Design review of a minibinder against a Paenibacillus DinB superfamily protein

The target was a DinB superfamily protein from Paenibacillus, or possibly one domain of it, with this sequence: MRGLEAINTYIGKLEYYSIEQLRYRIRPGTWSIGQVYSHIVDVALEYLDHIEECSASDCKQSQGKTAAGDTLFNAGAFPPVKIKLPEGMEYSPNDVKSKEEHLQDLNQLLEKMRDSDKQIDSIHPDYKLRHGGFGWLNAREWFDLIDMHTRHHLRQLKEIEEYGAK

Its site combined histidine-rich helices with loops that included F78 to Y91 and R130 to F134. All structures and outcomes described here came from computational prediction, and none was confirmed by experiment.

The starting binder had 74 residues: MSFDDSIEELLKEYGPAFVMGRIELEPIGEEEVREAVKKLRKKKKDDEEIQKLLDELEELIDDYYERKRRRRRR

In silico complex, binder last:
Amino acid sequence: MRGLEAINTYIGKLEYYSIEQLRYRIRPGTWSIGQVYSHIVDVALEYLDHIEECSASDCKQSQGKTAAGDTLFNAGAFPPVKIKLPEGMEYSPNDVKSKEEHLQDLNQLLEKMRDSDKQIDSIHPDYKLRHGGFGWLNAREWFDLIDMHTRHHLRQLKEIEEYGAK
Amino acid sequence: MSFDDSIEELLKEYGPAFVMGRIELEPIGEEEVREAVKKLRKKKKDDEEIQKLLDELEELIDDYYERKRRRRRR
């Protein structure tokens, strides 16, 4: 269950956060730890929906990943680069969940990921859904992207923790 | 550093497809993305390489947000 280790890391860290740490923001307009937790769940659930769409696909796609997609998937991780988010961005992850609510959401996510993982080998690898930047991805690739994205945000958690400890 | 400066930096280092992947991943809304592209085109109008990269990025932007709109209507 390679793709589940990152989620379990988030669960383990959650035990040791206070509610104050979950709400803390380095500055206005940045995300809190709680929002990072909500965000990785939001994205993972969306990618699980994309896996379902691959399963429902009746059309083989011969095209694959873009060069950027190949680089990302060959590395197995996002490079450690930041993007400055626009001020007033429309998307803002849920920031009012309790520790218990976060834990419940992560456990439910793990169950859905386990169920999806069991089914992926029966989905034709040429059934794909297009990612805007990384190209045509099959079910296994969408599943692996969950893990890469989830691990990517661990750097953000560390940064927020370090600022909050000052 | 501004959002559009971040986009420029990433375009130069990683190319348009990577930038589009990050835009999708965050996610960043269409209006914010198009405003950043507009600002960069103006700011960098004499930089032919950046203009070419922005052309490629804009094709990806058009495709992604059009597909996203169709999905929402279903």
């Amino acid at each position: 269950m390679r793709g589940l280790e990152a989620i379990n890391t988030y669960i383990g860290k959650l035990e040791y956060y206070s509610i104050e740490q979950l709400r803390y923001r380095i500055r206005p307009g940045t995300w809190s730890i709680g929002q990072v937790y909500s965000h990785i769940v939001d994205v993972a659930l969306e990618y699980l929906d994309h896996i379902e769409e691959c399963s429902a696909s009746d059309c083989k796609q011969s095209q694959g990943k873009t060069a950027a997609g190949d680089t990302l998937f060959n590395a197995g991780a996002f490079p450690p680069v930041k993007i400055k988010l626009p001020e007033g961005m429309e998307y803002s992850p849920n920031d009012v969940k309790s520790k218990e609510e976060h834990l419940q959401d992560l456990n439910q996510l793990l169950e859905k990921m386990r169920d999806s993982d069991k089914q992926i080998d029966s989905i034709h690898p040429d059934y794909k859904l297009r990612h805007g930047g990384f190209g045509w991805l099959n079910a296994r690739e969408w599943f692996d992207l969950i893990d890469m994205h989830t691990r990517h945000h661990l750097r953000q958690l560390k940064e927020i923790e370090e600022y909050g400890a000052k | 550093m501004s959002f559009d400066d971040s986009i420029e930096e990433l375009l130069k280092e990683y190319g348009p497809a990577f930038v589009m992947g990050r835009i999708e991943l965050e996610p960043i809304g269409e209006e914010e993305v198009r405003e950043a592209v507009k600002k960069l085109r103006k700011k960098k109008k004499d930089d032919e390489e950046i203009q070419k990269l922005l052309d490629e990025l804009e094709e990806l932007i058009d495709d992604y947000y059009e597909r996203k709109r169709r999905r929402r209507r279903r």

Each variant introduced substitutions into the parent sequence, meaning the best binder up to that point, and was compared with it.

With M1Q, F3I and R22W, the modelled interface deteriorated sharply. Binder F3 had rested against target I83, L85 and P86, whereas the smaller isoleucine reached only P86. W22 gave up the arginine's contact with target F78 and its hydrogen bond to the V81 backbone. Although Q1 settled against target K84, a looser hold on this loop probably outweighed that gain.

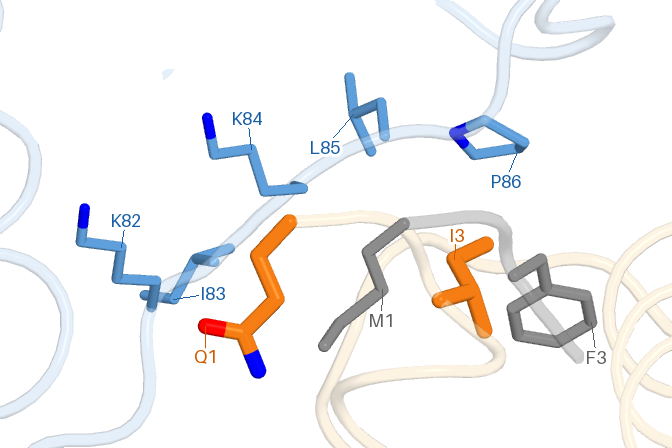
F3I and M1Q are shown beside target K82 to P86, with old side chains in gray, new ones in orange and target residues in blue. Here and below, any dashes link polar atoms that lie close in one sampled model; the text follows the consensus of the predictions, so the two can differ.

E24Q with L25E made the binder far less likely to bind, by the model. In the parent sequence, E24 hydrogen-bonded to target H131 and the G132 backbone, while L25 lay against target F78 and H149. The variant could not be placed reliably, so there were no new contacts to explain the result.

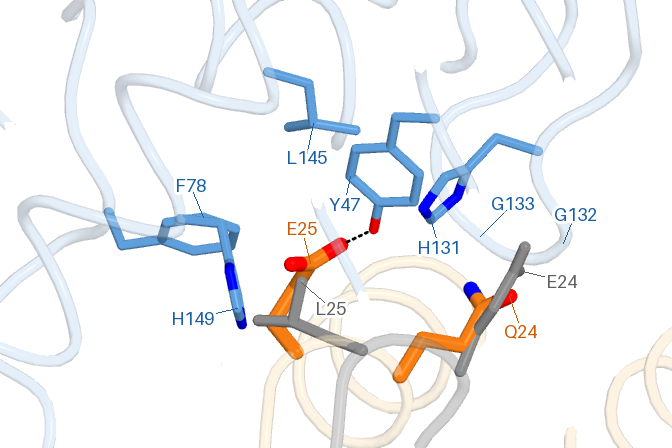
L25E and E24Q are shown with target Y47, F78, H131 and H149.

Y14M and R71Y together were expected to hurt. Binder Y14 had covered target P79 and V81, and R71 had formed a salt bridge with target E53. Neither replacement kept a steady contact, so the cost could have come from losing the ring's packing, the charge pair or both.

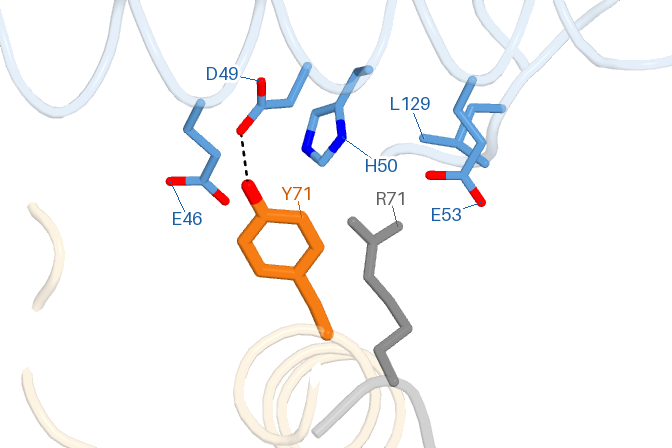
R71Y is shown near target H50 and E53.

The modelled interface also deteriorated with D63E and R67K, which preserved both charges. E63 retained the salt bridge to target R130, and K67 retained the hydrogen bond to its backbone, though not the arginine's packing against it. Other contacts were gained elsewhere, leaving no clear explanation for the decline.

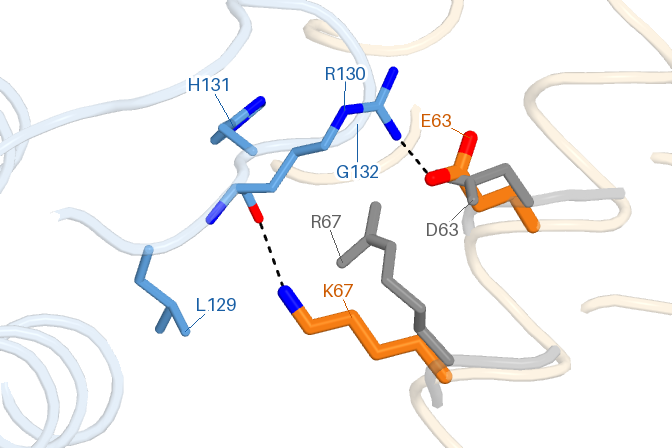
R67K and D63E appear beside target L129 to G132.

A variant carrying S6Q and R67M was less likely to bind, by the model. Q6 kept the serine's hydrogen bond to the target K84 backbone but lost contact with I83. M67, whose side chain cannot donate a hydrogen bond, only grazed target R130. Binder I28 also lost target P86, so the cost may have extended beyond the substituted positions.

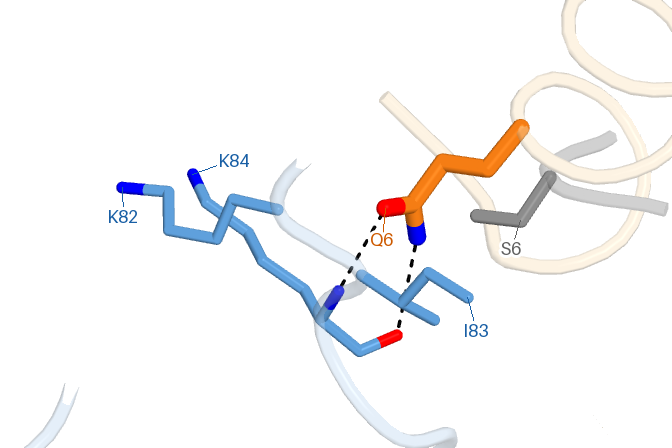
S6Q is shown with target K82, I83 and K84.

Combining G21E with P27M was expected to hurt. Binder G21 had only brushed the target, while E21 pressed against target F78, H131 and F134. M27 added target H39 to the proline's contact with Y91. The added contacts brought no net benefit, perhaps because a side chain at position 21 crowded the binder's second helix against the target.

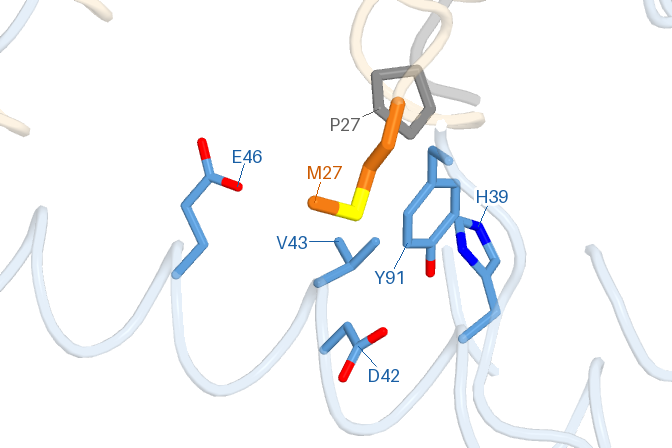
P27M is shown among target H39, D42, V43, E46 and Y91.

E24R and R71A caused a large deterioration in the modelled interface, and no dependable binding arrangement emerged. The substitutions reversed the charge facing target H131 and removed the arginine that had paired with target E53. Either change could have contributed.

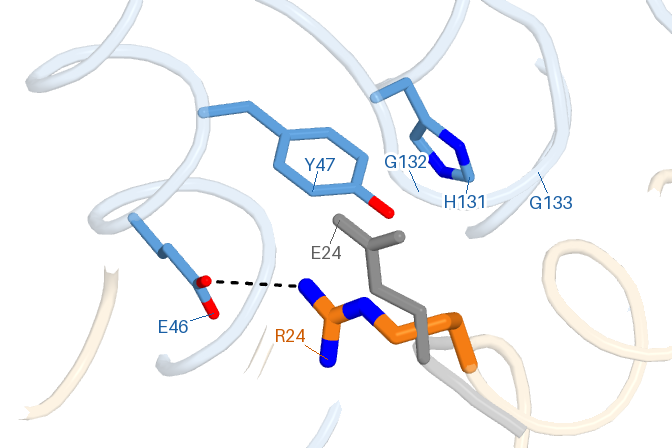
E24R appears with target E46, Y47 and H131 to G133.

With E24F, E32R and R71K, the binder was much less likely to bind, by the model. F24 still touched target H131 and G132, but the glutamate's hydrogen bonds to them were gone. R32 bonded to the target backbone at G88 instead of E90, and K71 did not maintain the salt bridge to target E53. Lost polar pairing was a plausible cause, though no substitution was tested alone.

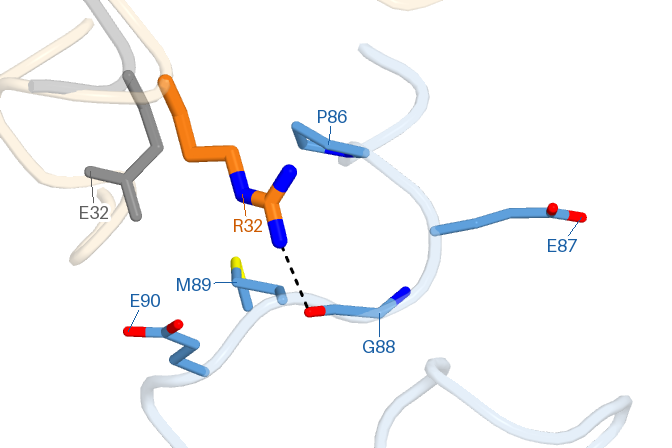
E32R is shown beside target P86 to E90.

The modelled interface deteriorated under G21Y and I28V. Y21 hydrogen-bonded to target Y47 and lay against F78, H131 and F134, but binder M20 lost target G132 and G133, again suggesting crowding at position 21. The shorter V28 kept target P86 while giving up L85 and M89, which offered another explanation.

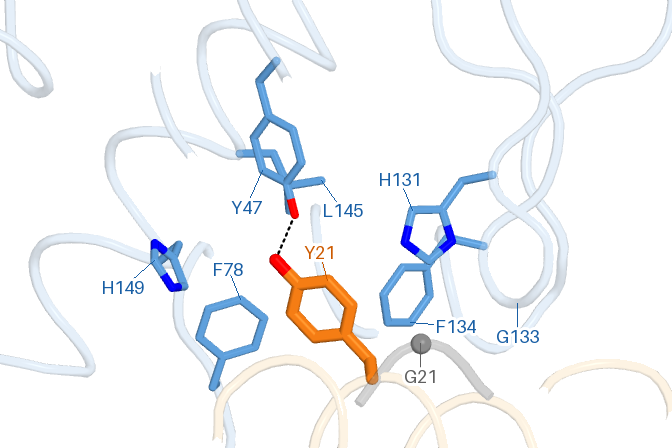
G21Y is shown among target Y47, F78, H131 and F134.

F18I with E24K was expected to hurt badly. Binder F18 had rested on target P79 and V81, and lysine put a positive charge where E24 had hydrogen-bonded to target H131. The model found no convincing placement for this variant, so disruption of those contacts remained an inference.

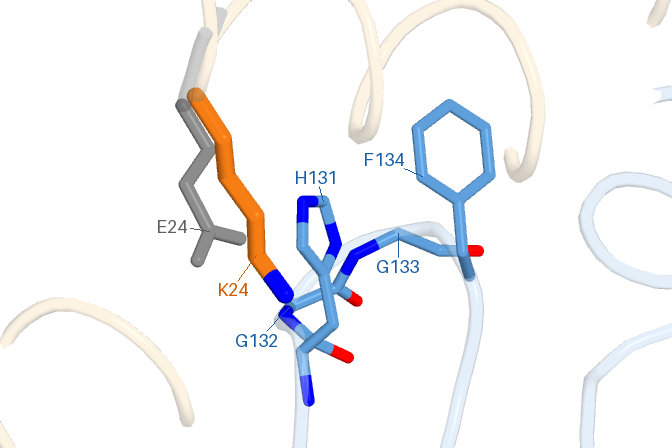
E24K, overlaid on the parent sequence's pose, is shown with target H131 to F134.

With E24Q and P27F, the modelled interface improved greatly. Q24 preserved the hydrogen bonds to target H131 and the G132 backbone, as a neutral amide of similar reach can. Where proline had met only target Y91, F27 also lay against D42, V43 and E46, and neighbouring binder E26 gained hydrogen bonds to target H39 and H153. The ring's broad contact with the target helix was a plausible source of the gain, although removing the charge at 24 may also have mattered. Both substitutions entered the parent sequence.

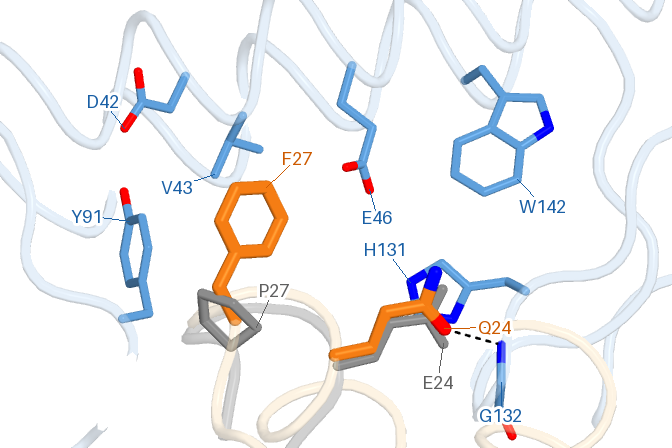
P27F and E24Q are shown with target D42, V43, E46, Y91 and H131.

L25F, E26D and E32D left the binder far less likely to bind, by the model. F25 reached target L145 and H152 but lost the leucine's contact with Y47, and D32 lost target M89. D26 touched target L85 and lacked the glutamate's hydrogen bonds to H39 and H153, suggesting that aspartate was too short to reach those histidines.

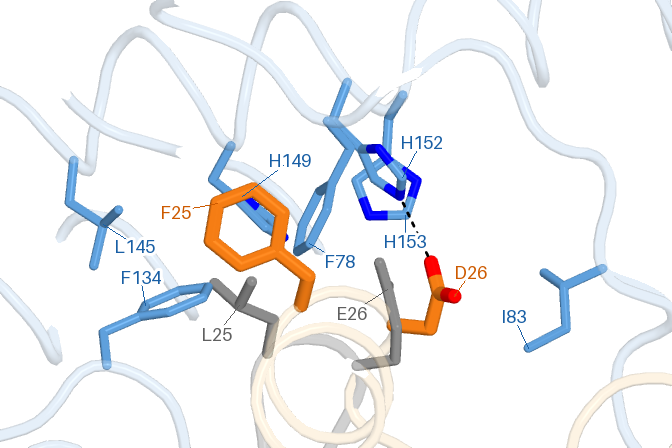
L25F and E26D appear with target F78, L145, H149, H152 and H153.

A17Y, L25E and L53F together were expected to help. E25 kept the leucine's contacts with target Y47, F78 and H149, added L145, and formed hydrogen bonds to Y47 and H131 and, through its backbone, to H149. Glutamate seemed to suit a pocket whose rings offered both packing surface and polar partners. Y17 sat more firmly on target T66 than alanine had, while binder position 53 made no lasting contact before or after. All three substitutions were carried forward. Q24 and E25 had fared very poorly together in the starting binder, so their value depended on context, possibly on support from F27.

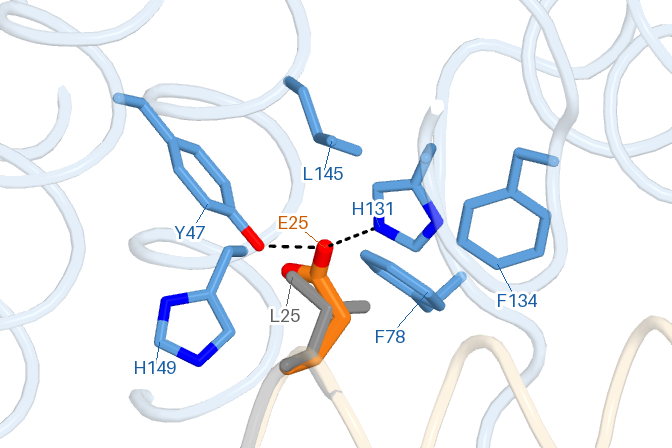
L25E is shown among target Y47, F78, H131, L145 and H149.

E32D and R67A left the modelled interface essentially unchanged, and the parent sequence was retained. D32 kept target P86 but lost M89 and the hydrogen bond to the E90 backbone, while A67 lost contact with target R130. These interactions appeared dispensable here, although relief of repulsion between binder R67 and target R130 could have offset a loss.

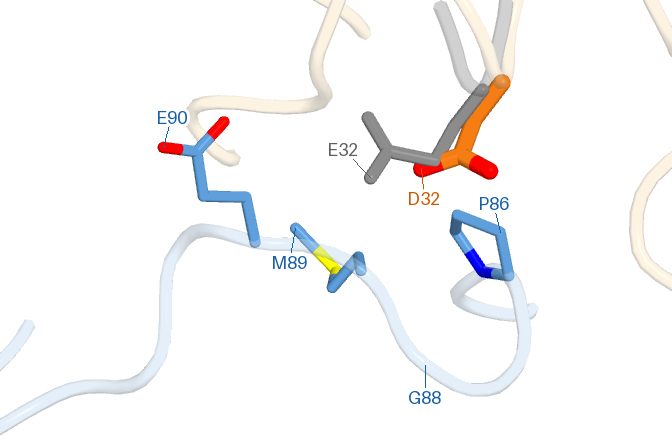
E32D is shown beside target P86, G88, M89 and E90.

P16L, Q24D and F27P were expected to hurt severely, and the binder's position became uncertain. Binder P16 had made no stable contact, whereas Q24 had bonded to target H131 and F27 had covered target D42, V43, E46 and Y91. Shortening the former and removing the ring were likely contributors, though an effect of L16 on the fold could not be excluded.

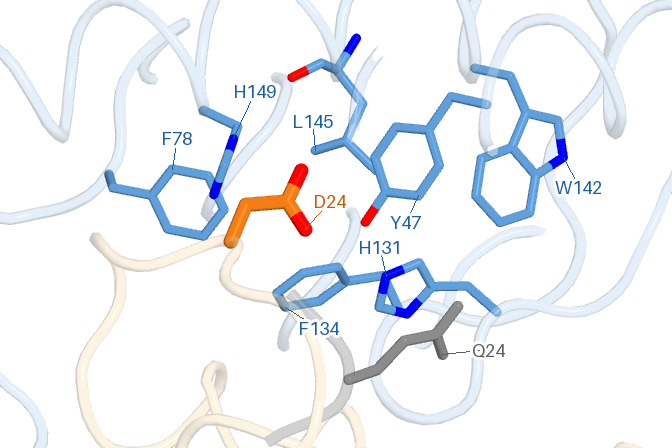
Q24D, overlaid on the parent sequence's pose, is shown with target Y47, F78, H131 and F134.

With Q24H and L60K, the modelled interface deteriorated steeply. H24 kept the hydrogen bond to the target G132 backbone but lost the one to H131, perhaps because its ring could not match the glutamine's geometry. K60 lost the leucine's faint contact with target G132, and binder R67 no longer bonded to the target R130 backbone. The two substitutions' effects could not be separated.

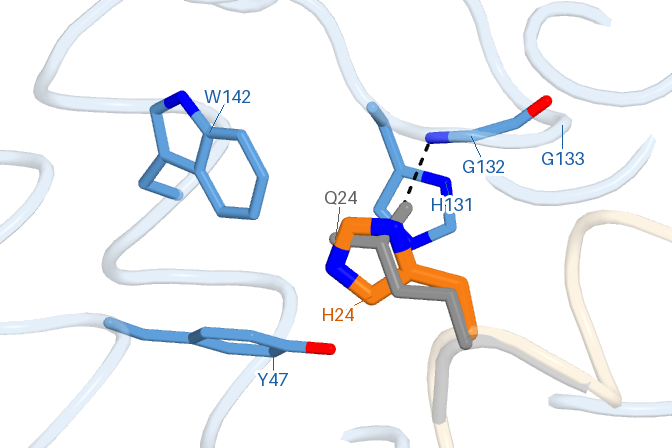
Q24H appears with target Y47, H131, G132 and W142.

The best design overall carried A17Y, E24Q, L25E, P27F and L53F, and by the model it was far more likely to bind than the starting binder. Its sequence was: MSFDDSIEELLKEYGPYFVMGRIQEEFIGEEEVREAVKKLRKKKKDDEEIQKFLDELEELIDDYYERKRRRRRR

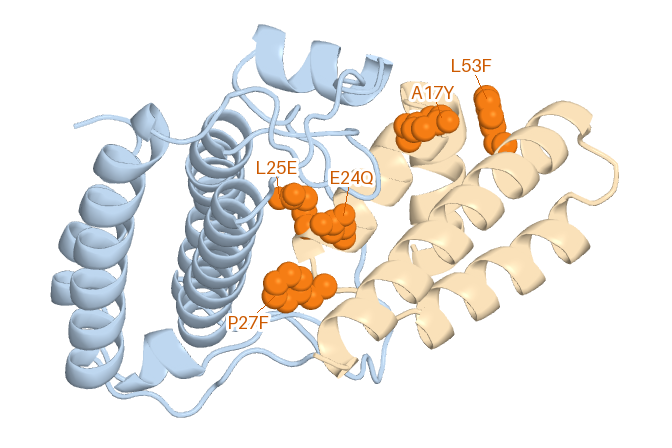
The whole final complex is shown with the target in pale blue, the binder in pale orange and the side chains that differ from the start as orange spheres.

The predictions favored an interface centred on binder positions 24 to 27: glutamine at 24 to hydrogen-bond with target H131 and the G132 backbone, glutamate at 26 to reach target H39 and H153, and phenylalanine at 27 to cover target D42, V43, E46 and Y91. Binder position 25 accepted leucine or, alongside Y17, F27 and F53, a glutamate bonded to target Y47 and H131. Around this centre, large hydrophobic or aromatic side chains at binder F3, L10, Y14, F18 and I28 lined the target loop from P79 to M89. Binder D63 and R71 paired with target R130 and E53, while binder E32 and R67 seemed more tolerant of change.

The predictions disfavored variants with basic, aromatic or shorter residues at binder position 24, bulk in place of G21, tryptophan in place of R22, aspartate at 26, or smaller side chains along the hydrophobic contact with the loop. Because substitutions always came in groups, each of these preferences was an inference from combinations.